# Reading a nanobody interface on a bacterial EthD domain-containing protein

The nanobody covers a largely helical surface of a bacterial EthD domain-containing protein, where hydrophobic side chains lie among acidic, basic and other polar ones. All structures and outcomes described here are computed predictions about the interface, not measurements.

Target sequence: MFTLITTVRKNPDVSREDFREFMELVYGPIYAELPQIQEYIHYYVSDQTLGLENQQIDAIVRISFQSREEMHDALQSGSYKQAQEMRRRYMGSTPTGIHSVVVEKTVKFV

Starting nanobody: QWQLVESGGGLVQAGGSLRLSCTASGFGGRPDYMGWYRQTAGNEREWVAFIFRSGNTQYADSVKGRFTISRDNAKNTVYLQMNSLKPEDTAVYYCATSDKRYSLYPKNKFYWGQGTPVTVSS

The two are predicted to dock like this:
């Protein structure tokens, strides 16, 4: 299992509603159709802050592949490349708008 | 049960125009998203344009300024007006939908129509 956690910040000129519309109706389904995907989840971040007023994250994405090689294959697809073209209207580029980390270990306590 | 039916494809000369239609049925209301894709033999489907229930649209760079997507909510129908057609636009055109009701399931996906063939001759 090869898992990424990605933080996403929307472009400032895009409303929260338009960002979520794109994410749920277009961006998510594109990834869900990729045969290499084993898990794909969006977390939409609440307006409620816990102390970081200037650090707006709009979504967190969890995506899992069977392996790193399966991820690399998915990233070569035309669907992925078109998703990258589409998303530029809605979210910032790496590293400030999109930032990914590789998950080394997952522990579920409940 | 979702059902999508495309129509309006055919043979047209380069520089000509066609209007494609996609009608959605089996939904409890109008779909949240309607999009057009196209496919040539041996290749992946290529996104062309989409429109949201809100009226927001986006177009692939290859069709901007030539194609216009619109919707008739009363008929649950989306249209693709294709002007200034080029031989490179020859493909089977598919409409796709997605709806927020799918966001409650573990997997969110597109629902596809059967396709309508378009041939642009030189």
């Amino acid at each position: 299992m090869f898992t990424l956690i990605t933080t996403v910040r929307k472009n400032p000129d895009v409303s929260r509603e338009d960002f979520r519309e794109f994410m749920e109706l277009v961006y998510g389904p594109i990834y869900a159709e990729l045969p290499q995907i084993q898990e794909y989840i969006h977390y939409y971040v609440s307006d409620q802050t816990l102390g970081l007023e200037n650090q707006q994250i709009d979504a967190i994405v969890r995506i899992s592949f069977q392996s790193r090689e399966e991820m690399h294959d998915a990233l070569q697809s035309g669907s992925y490349k078109q998703a990258q073209e589409m998303r530029r209207r809605y979210m910032g580029s790496t590293p400030t708008g999109i930032h990914s980390v590789v998950v080394e270990k997952t522990v579920k306590f409940v | 049960q979702w059902q999508l039916v495309e129509s309006g494809g055919g043979l047209v000369q380069a520089g000509g125009s066609l209007r494609l239609s996609c009608t959605a049925s089996g939904f409890g209301g109008r779909p949240d998203y309607m999009g057009w894709y196209r496919q040539t033999a041996g290749n992946e489907r290529e996104w062309v344009a989409f429109i949201f229930r809100s009226g927001n649209t986006q177009y692939a760079d290859s069709v901007k300024g030539r194609f216009t997507i619109s919707r008739d909510n009363a008929k649950n129908t989306v249209y693709l007006q294709m002007n200034s057609l080029k031989p490179e636009d020859t493909a089977v055109y598919y409409c796709a939908t997605s709806d927020k009701r799918y966001s409650l399931y573990p997997k969110n996906k597109f629902y596809w129509g059967q396709g309508t063939p378009v041939t642009v001759s030189s």

Residues are numbered sequentially along each chain, without an antibody numbering scheme. Each candidate makes substitutions in the binder and is compared with the running best, initially the starting nanobody.

## 1. Y33->I and Q58->W

Y33 in CDR1 rests against target L25 and V26, while Q58 in CDR2 touches target M86 and hydrogen-bonds to its backbone. What follows from Y33->I with Q58->W?

Prediction: The candidate ranks about the same, so the running best stays. I33 touches only L25, and W58 meets M86 without the hydrogen bond, suggesting that the lost contacts are dispensable or offset.

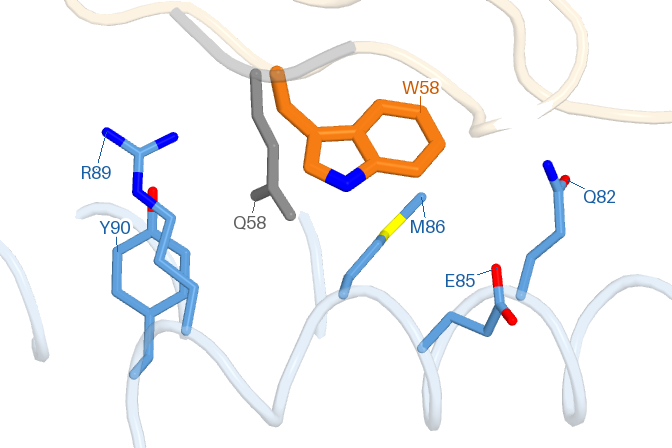
Q58->W near target M86, R89 and Y90, with the old side chain gray, the new one orange and target residues blue. These views use one predicted model apiece and draw its polar contacts as dashes; the discussion ignores those that don't recur across predictions.

## 2. T57->A

The backbone of T57 in CDR2 hydrogen-bonds to target R89. Does T57->A matter?

Prediction: Predicted binding is essentially unchanged, and threonine stays. Alanine makes the same bond, which is plausible because it involves only the binder's main chain.

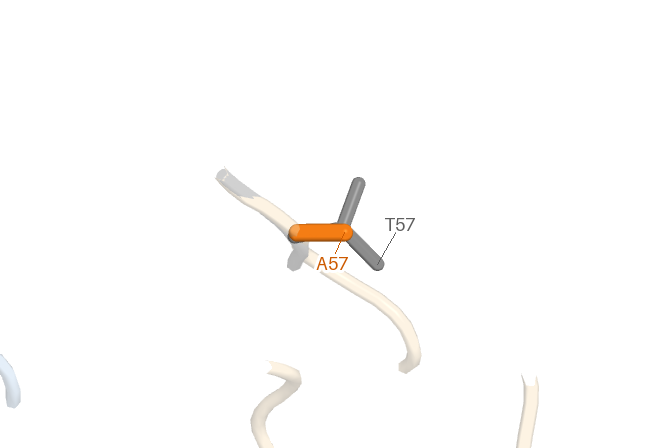
T57->A, with no target residue close enough to be drawn.

## 3. S54->H

S54 in CDR2 forms a hydrogen bond with target E21. How does S54->H fare?

Prediction: Predicted affinity holds about steady, and the substitution is not kept. Histidine also bonds to E21, so one polar side chain appears to stand in for another.

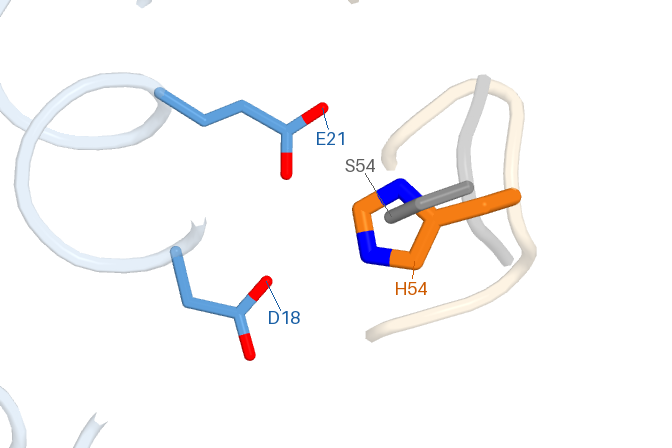
S54->H beside target D18 and E21.

## 4. T57->S and K109->Y

T57 has its backbone bond to target R89, and K109 in CDR3 only grazes target P29. What do T57->S and K109->Y do together?

Prediction: The pair is expected to enhance affinity, and this candidate becomes the running best. Y109 lies against target P29, A32 and E33, with a backbone hydrogen bond to E33, while S57 makes no consistent contact. The ring's broader coverage of the helix is the likelier cause, though neither substitution is tested alone.

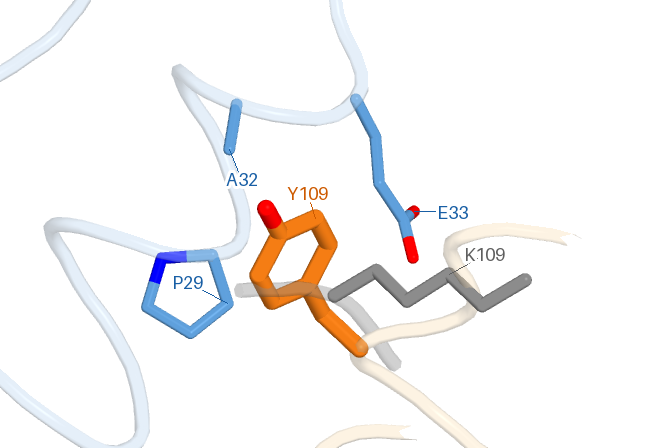
K109->Y with target P29, A32 and E33.

## 5. F50->W and F52->H

In CDR2, F50 contacts target F22, V26 and M86, and F52 contacts target E21, F22, L25 and V26. What is the effect of F50->W with F52->H?

Prediction: The ranking hardly moves, and neither substitution is retained. W50 keeps V26 and M86, H52 trades packing for a hydrogen bond to E21, and binder R53 gains a salt bridge to E21. The new polar contacts may balance the lost packing.

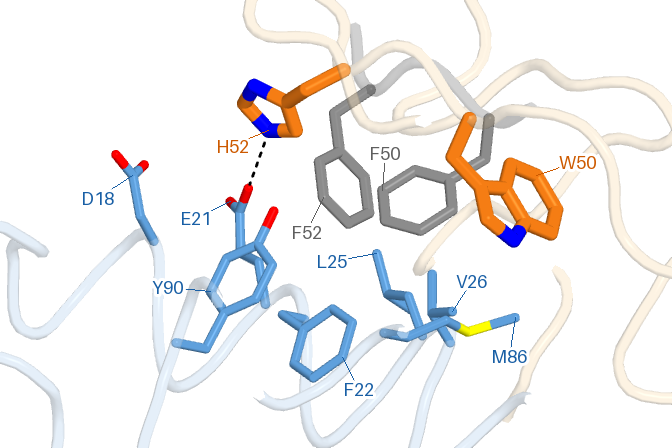
F50->W and F52->H among target E21, F22, L25, V26 and M86.

## 6. F52->D and S98->R

F52 covers target E21, F22, L25 and V26, while S98 in CDR3 hydrogen-bonds to the backbone of L25. How does a candidate with F52->D and S98->R compare?

Prediction: Predicted affinity decreases sharply, so the running best stands. D52 bonds to target Y90 but sits near the negative charge of target D18. R98 touches target L25 and P29 and forms a salt bridge with E33. Repulsion and lost packing at position 52 probably outweigh these gains, although the arginine could also contribute.

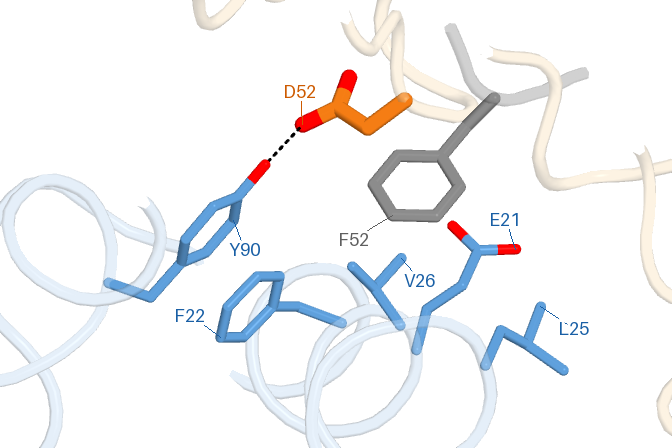
F52->D with target E21, F22, L25, V26 and Y90.

## 7. Q58->E

Q58 now touches target M86 and R89 and bonds to the M86 backbone. What happens with Q58->E?

Prediction: Predicted binding is about the same, and glutamine remains. E58 lies against target R89 and Y90 and forms a salt bridge with R89, which perhaps only compensates for leaving M86.

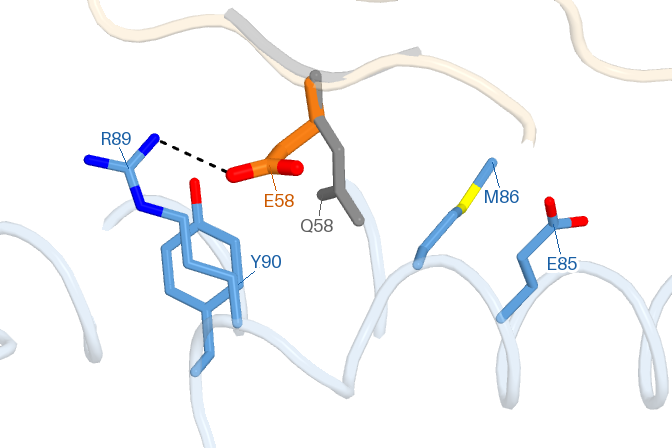
Q58->E near target E85, M86, R89 and Y90.

## 8. F50->M and Q58->N

F50 sits against target F22, V26 and M86, and Q58 engages target M86 and R89. Where do F50->M and Q58->N place the candidate?

Prediction: It ranks better and takes over as the running best. M50 keeps the same partners, and N58 keeps the M86 backbone bond and R89 contact. Binder N56 switches its hydrogen bond from target D18 to Y90 and packs against both. Flexible methionine and shorter asparagine may let CDR2 settle more closely, but their contributions cannot be separated.

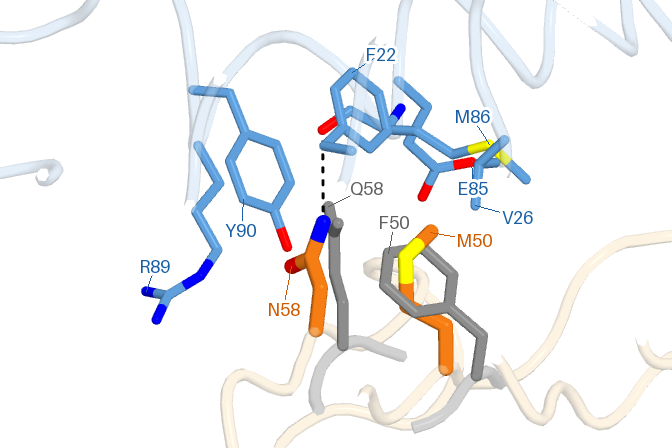
F50->M and Q58->N with target F22, V26, M86, R89 and Y90.

## 9. N58->Y

N58 bonds to the backbone of target M86 and leans on R89. What does N58->Y do?

Prediction: It is predicted to impair binding, so asparagine stays. Y58 touches target R89 and Y90 and bonds to Y90, while binder N56 loses its Y90 contacts. Competition with N56 is a plausible cause, since bulky tryptophan is tolerated in candidate 1, before those contacts exist.

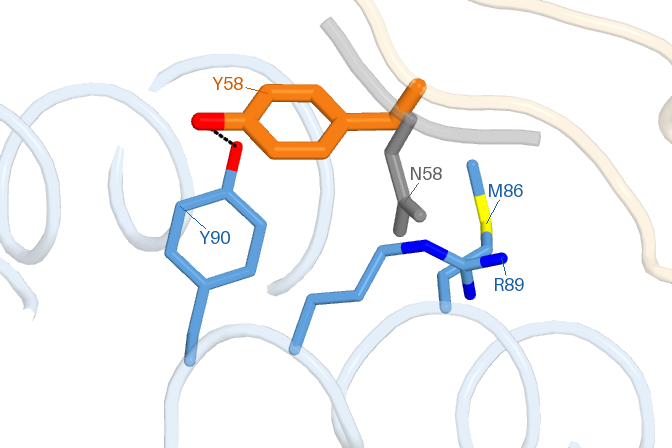
N58->Y beside target M86, R89 and Y90.

## 10. N58->G and K100->Y

N58 engages target M86 and R89, whereas K100 in CDR3 just brushes target E24. What results from N58->G with K100->Y?

Prediction: Predicted affinity is little changed, and neither substitution carries forward. G58 has no stable contact, while Y100 hydrogen-bonds to E24 and rests on target E24 and L25. A gain at one site may cancel a loss at the other.

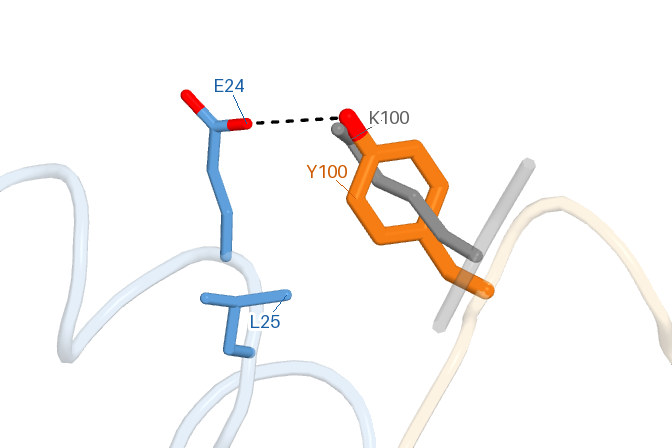
K100->Y with target E24 and L25.

## 11. D32->E and Y33->T

In CDR1, D32 lightly touches target L25, and Y33 covers L25 and V26. How do D32->E and Y33->T affect the design?

Prediction: Predicted binding is greatly reduced, and both are discarded. E32 packs against L25, but T33 scarcely reaches L25 or V26. Uncovering this hydrophobic patch is a likely cause, though an effect of the glutamate cannot be excluded.

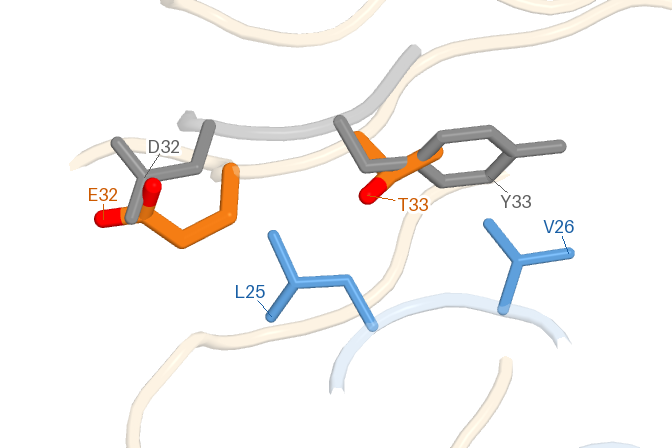
D32->E and Y33->T near target L25 and V26.

## 12. S54->N

S54 still hydrogen-bonds to target E21. Does S54->N shift the ranking?

Prediction: The candidate ranks roughly level with the running best, which is retained. N54 bonds to target D18 instead, suggesting that either acidic neighbor can serve as a partner.

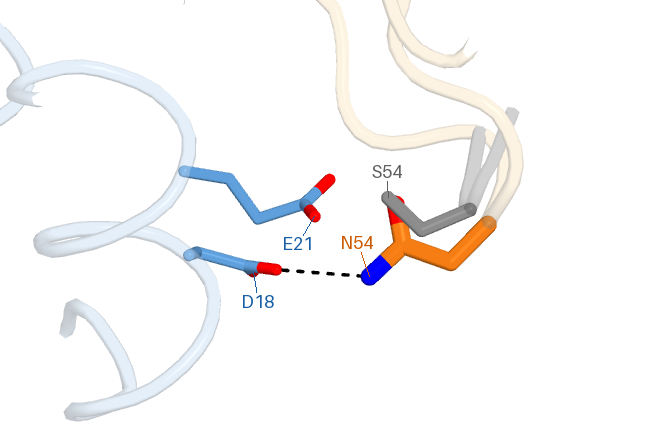
S54->N with target D18 and E21.

## 13. F52->L

The ring of F52 lies across target E21, F22, L25 and V26. What comes of F52->L?

Prediction: Predicted affinity increases, making this the running best. L52 contacts target D18, E21 and Y90. Binder M50 exchanges target M86 for Y90, and binder framework residue Y37 picks up M86. A smaller hydrophobic side chain may allow the surrounding interface to fit more snugly.

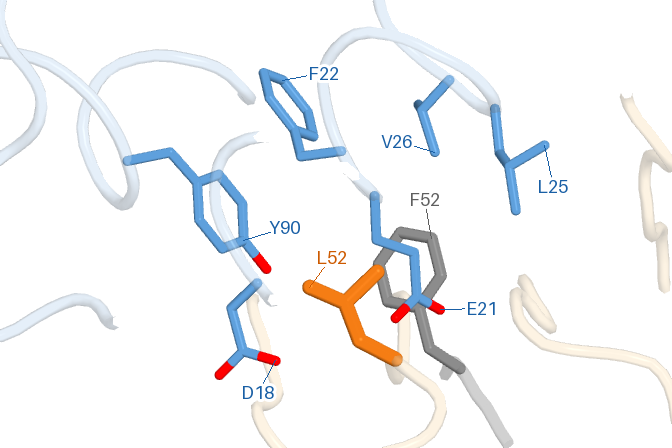
F52->L among target D18, E21, F22, L25, V26 and Y90.

## 14. Y33->M

Y33 rests on target L25 and V26. How does Y33->M compare?

Prediction: Predicted binding is effectively unchanged, so tyrosine stays. M33 keeps V26 and makes a backbone hydrogen bond to target E21. Together with the isoleucine in candidate 1, this suggests that hydrophobic contact here need not come from a ring.

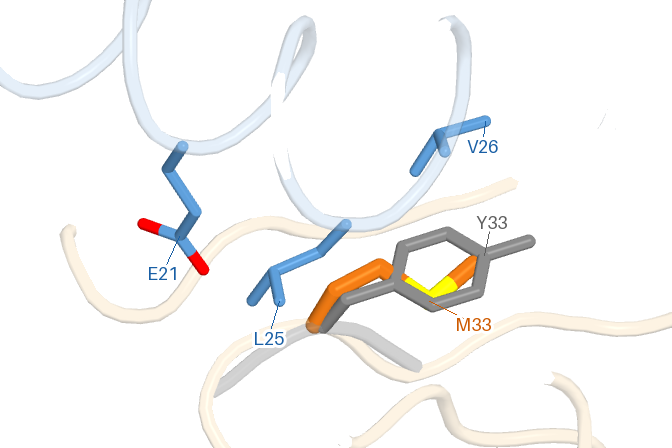
Y33->M beside target E21, L25 and V26.

## 15. L52->Y

L52 touches target D18, E21 and Y90. What is the effect of L52->Y?

Prediction: The candidate ranks far worse, and leucine remains. Y52 takes up phenylalanine's former partners, but the hydrogen bonds from binder R53 to target E21 and from binder S54 to target D18 disappear. The large, hydroxyl-bearing ring may push CDR2 out of position.

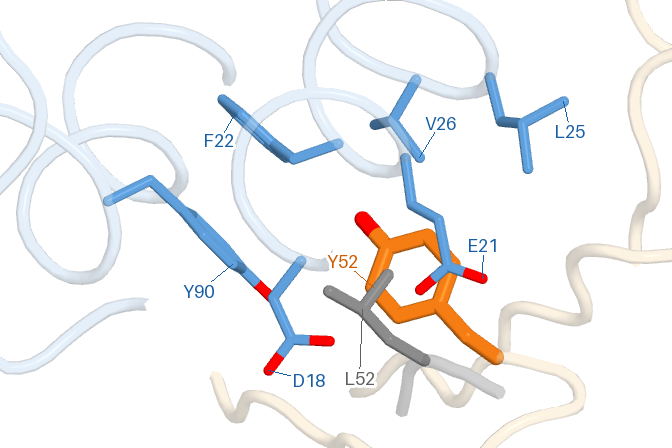
L52->Y with target D18, E21, F22, L25, V26 and Y90.

## 16. N56->W

N56 in CDR2 nestles against target D18 and Y90 and hydrogen-bonds to Y90. How does N56->W fare?

Prediction: It is expected to reduce affinity substantially and is not kept. W56 reaches target D13, V14, R89 and Y90 but loses the hydrogen bond and the D18 contact. Broader contact apparently cannot replace a compact polar fit.

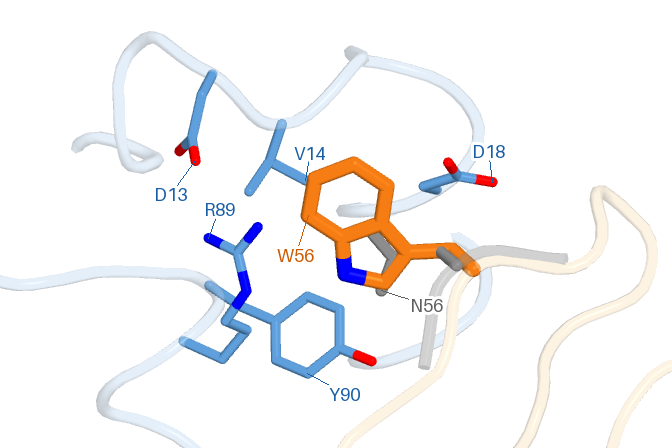
N56->W among target D13, V14, D18, R89 and Y90.

## What the predictions favor

Candidate 13 is the overall best, carrying F50->M, F52->L, T57->S, Q58->N and K109->Y. It ranks far better than the start, and its interface is predicted with confidence.

Final nanobody: QWQLVESGGGLVQAGGSLRLSCTASGFGGRPDYMGWYRQTAGNEREWVAMILRSGNSNYADSVKGRFTISRDNAKNTVYLQMNSLKPEDTAVYYCATSDKRYSLYPKNYFYWGQGTPVTVSS

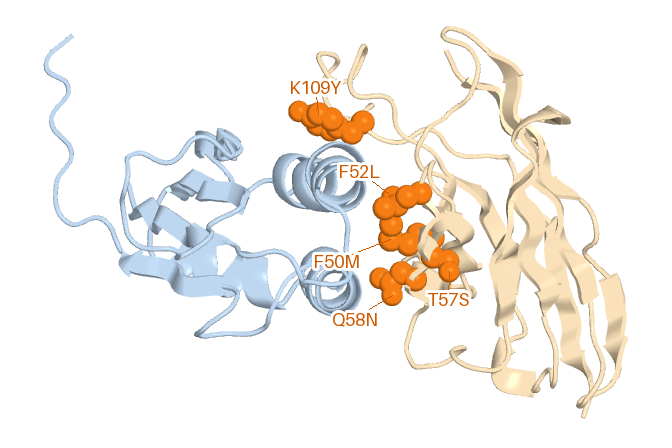
The whole final complex, with the target pale blue, the binder pale orange and side chains that differ from the start as orange spheres.

The predictions favor hydrophobic coverage of the target's helices. Binder Y33, M50 and F110 converge on target V26, binder Y109 covers target P29, A32 and E33, and the binder's framework Y37 and W47 meet target M86. Position 33 appears to need a sizable hydrophobic side chain, whereas position 52 does best with compact leucine.

Around target D18, M86 and Y90, the predictions favor small hydrogen-bonding side chains such as binder N56 and N58, while positions 54 and 57 tolerate the alternatives tried. They disfavor tyrosine at 52 or 58 and tryptophan at 56. On the weaker evidence of paired substitutions, they also disfavor a negative charge at 52 and a short polar residue at 33.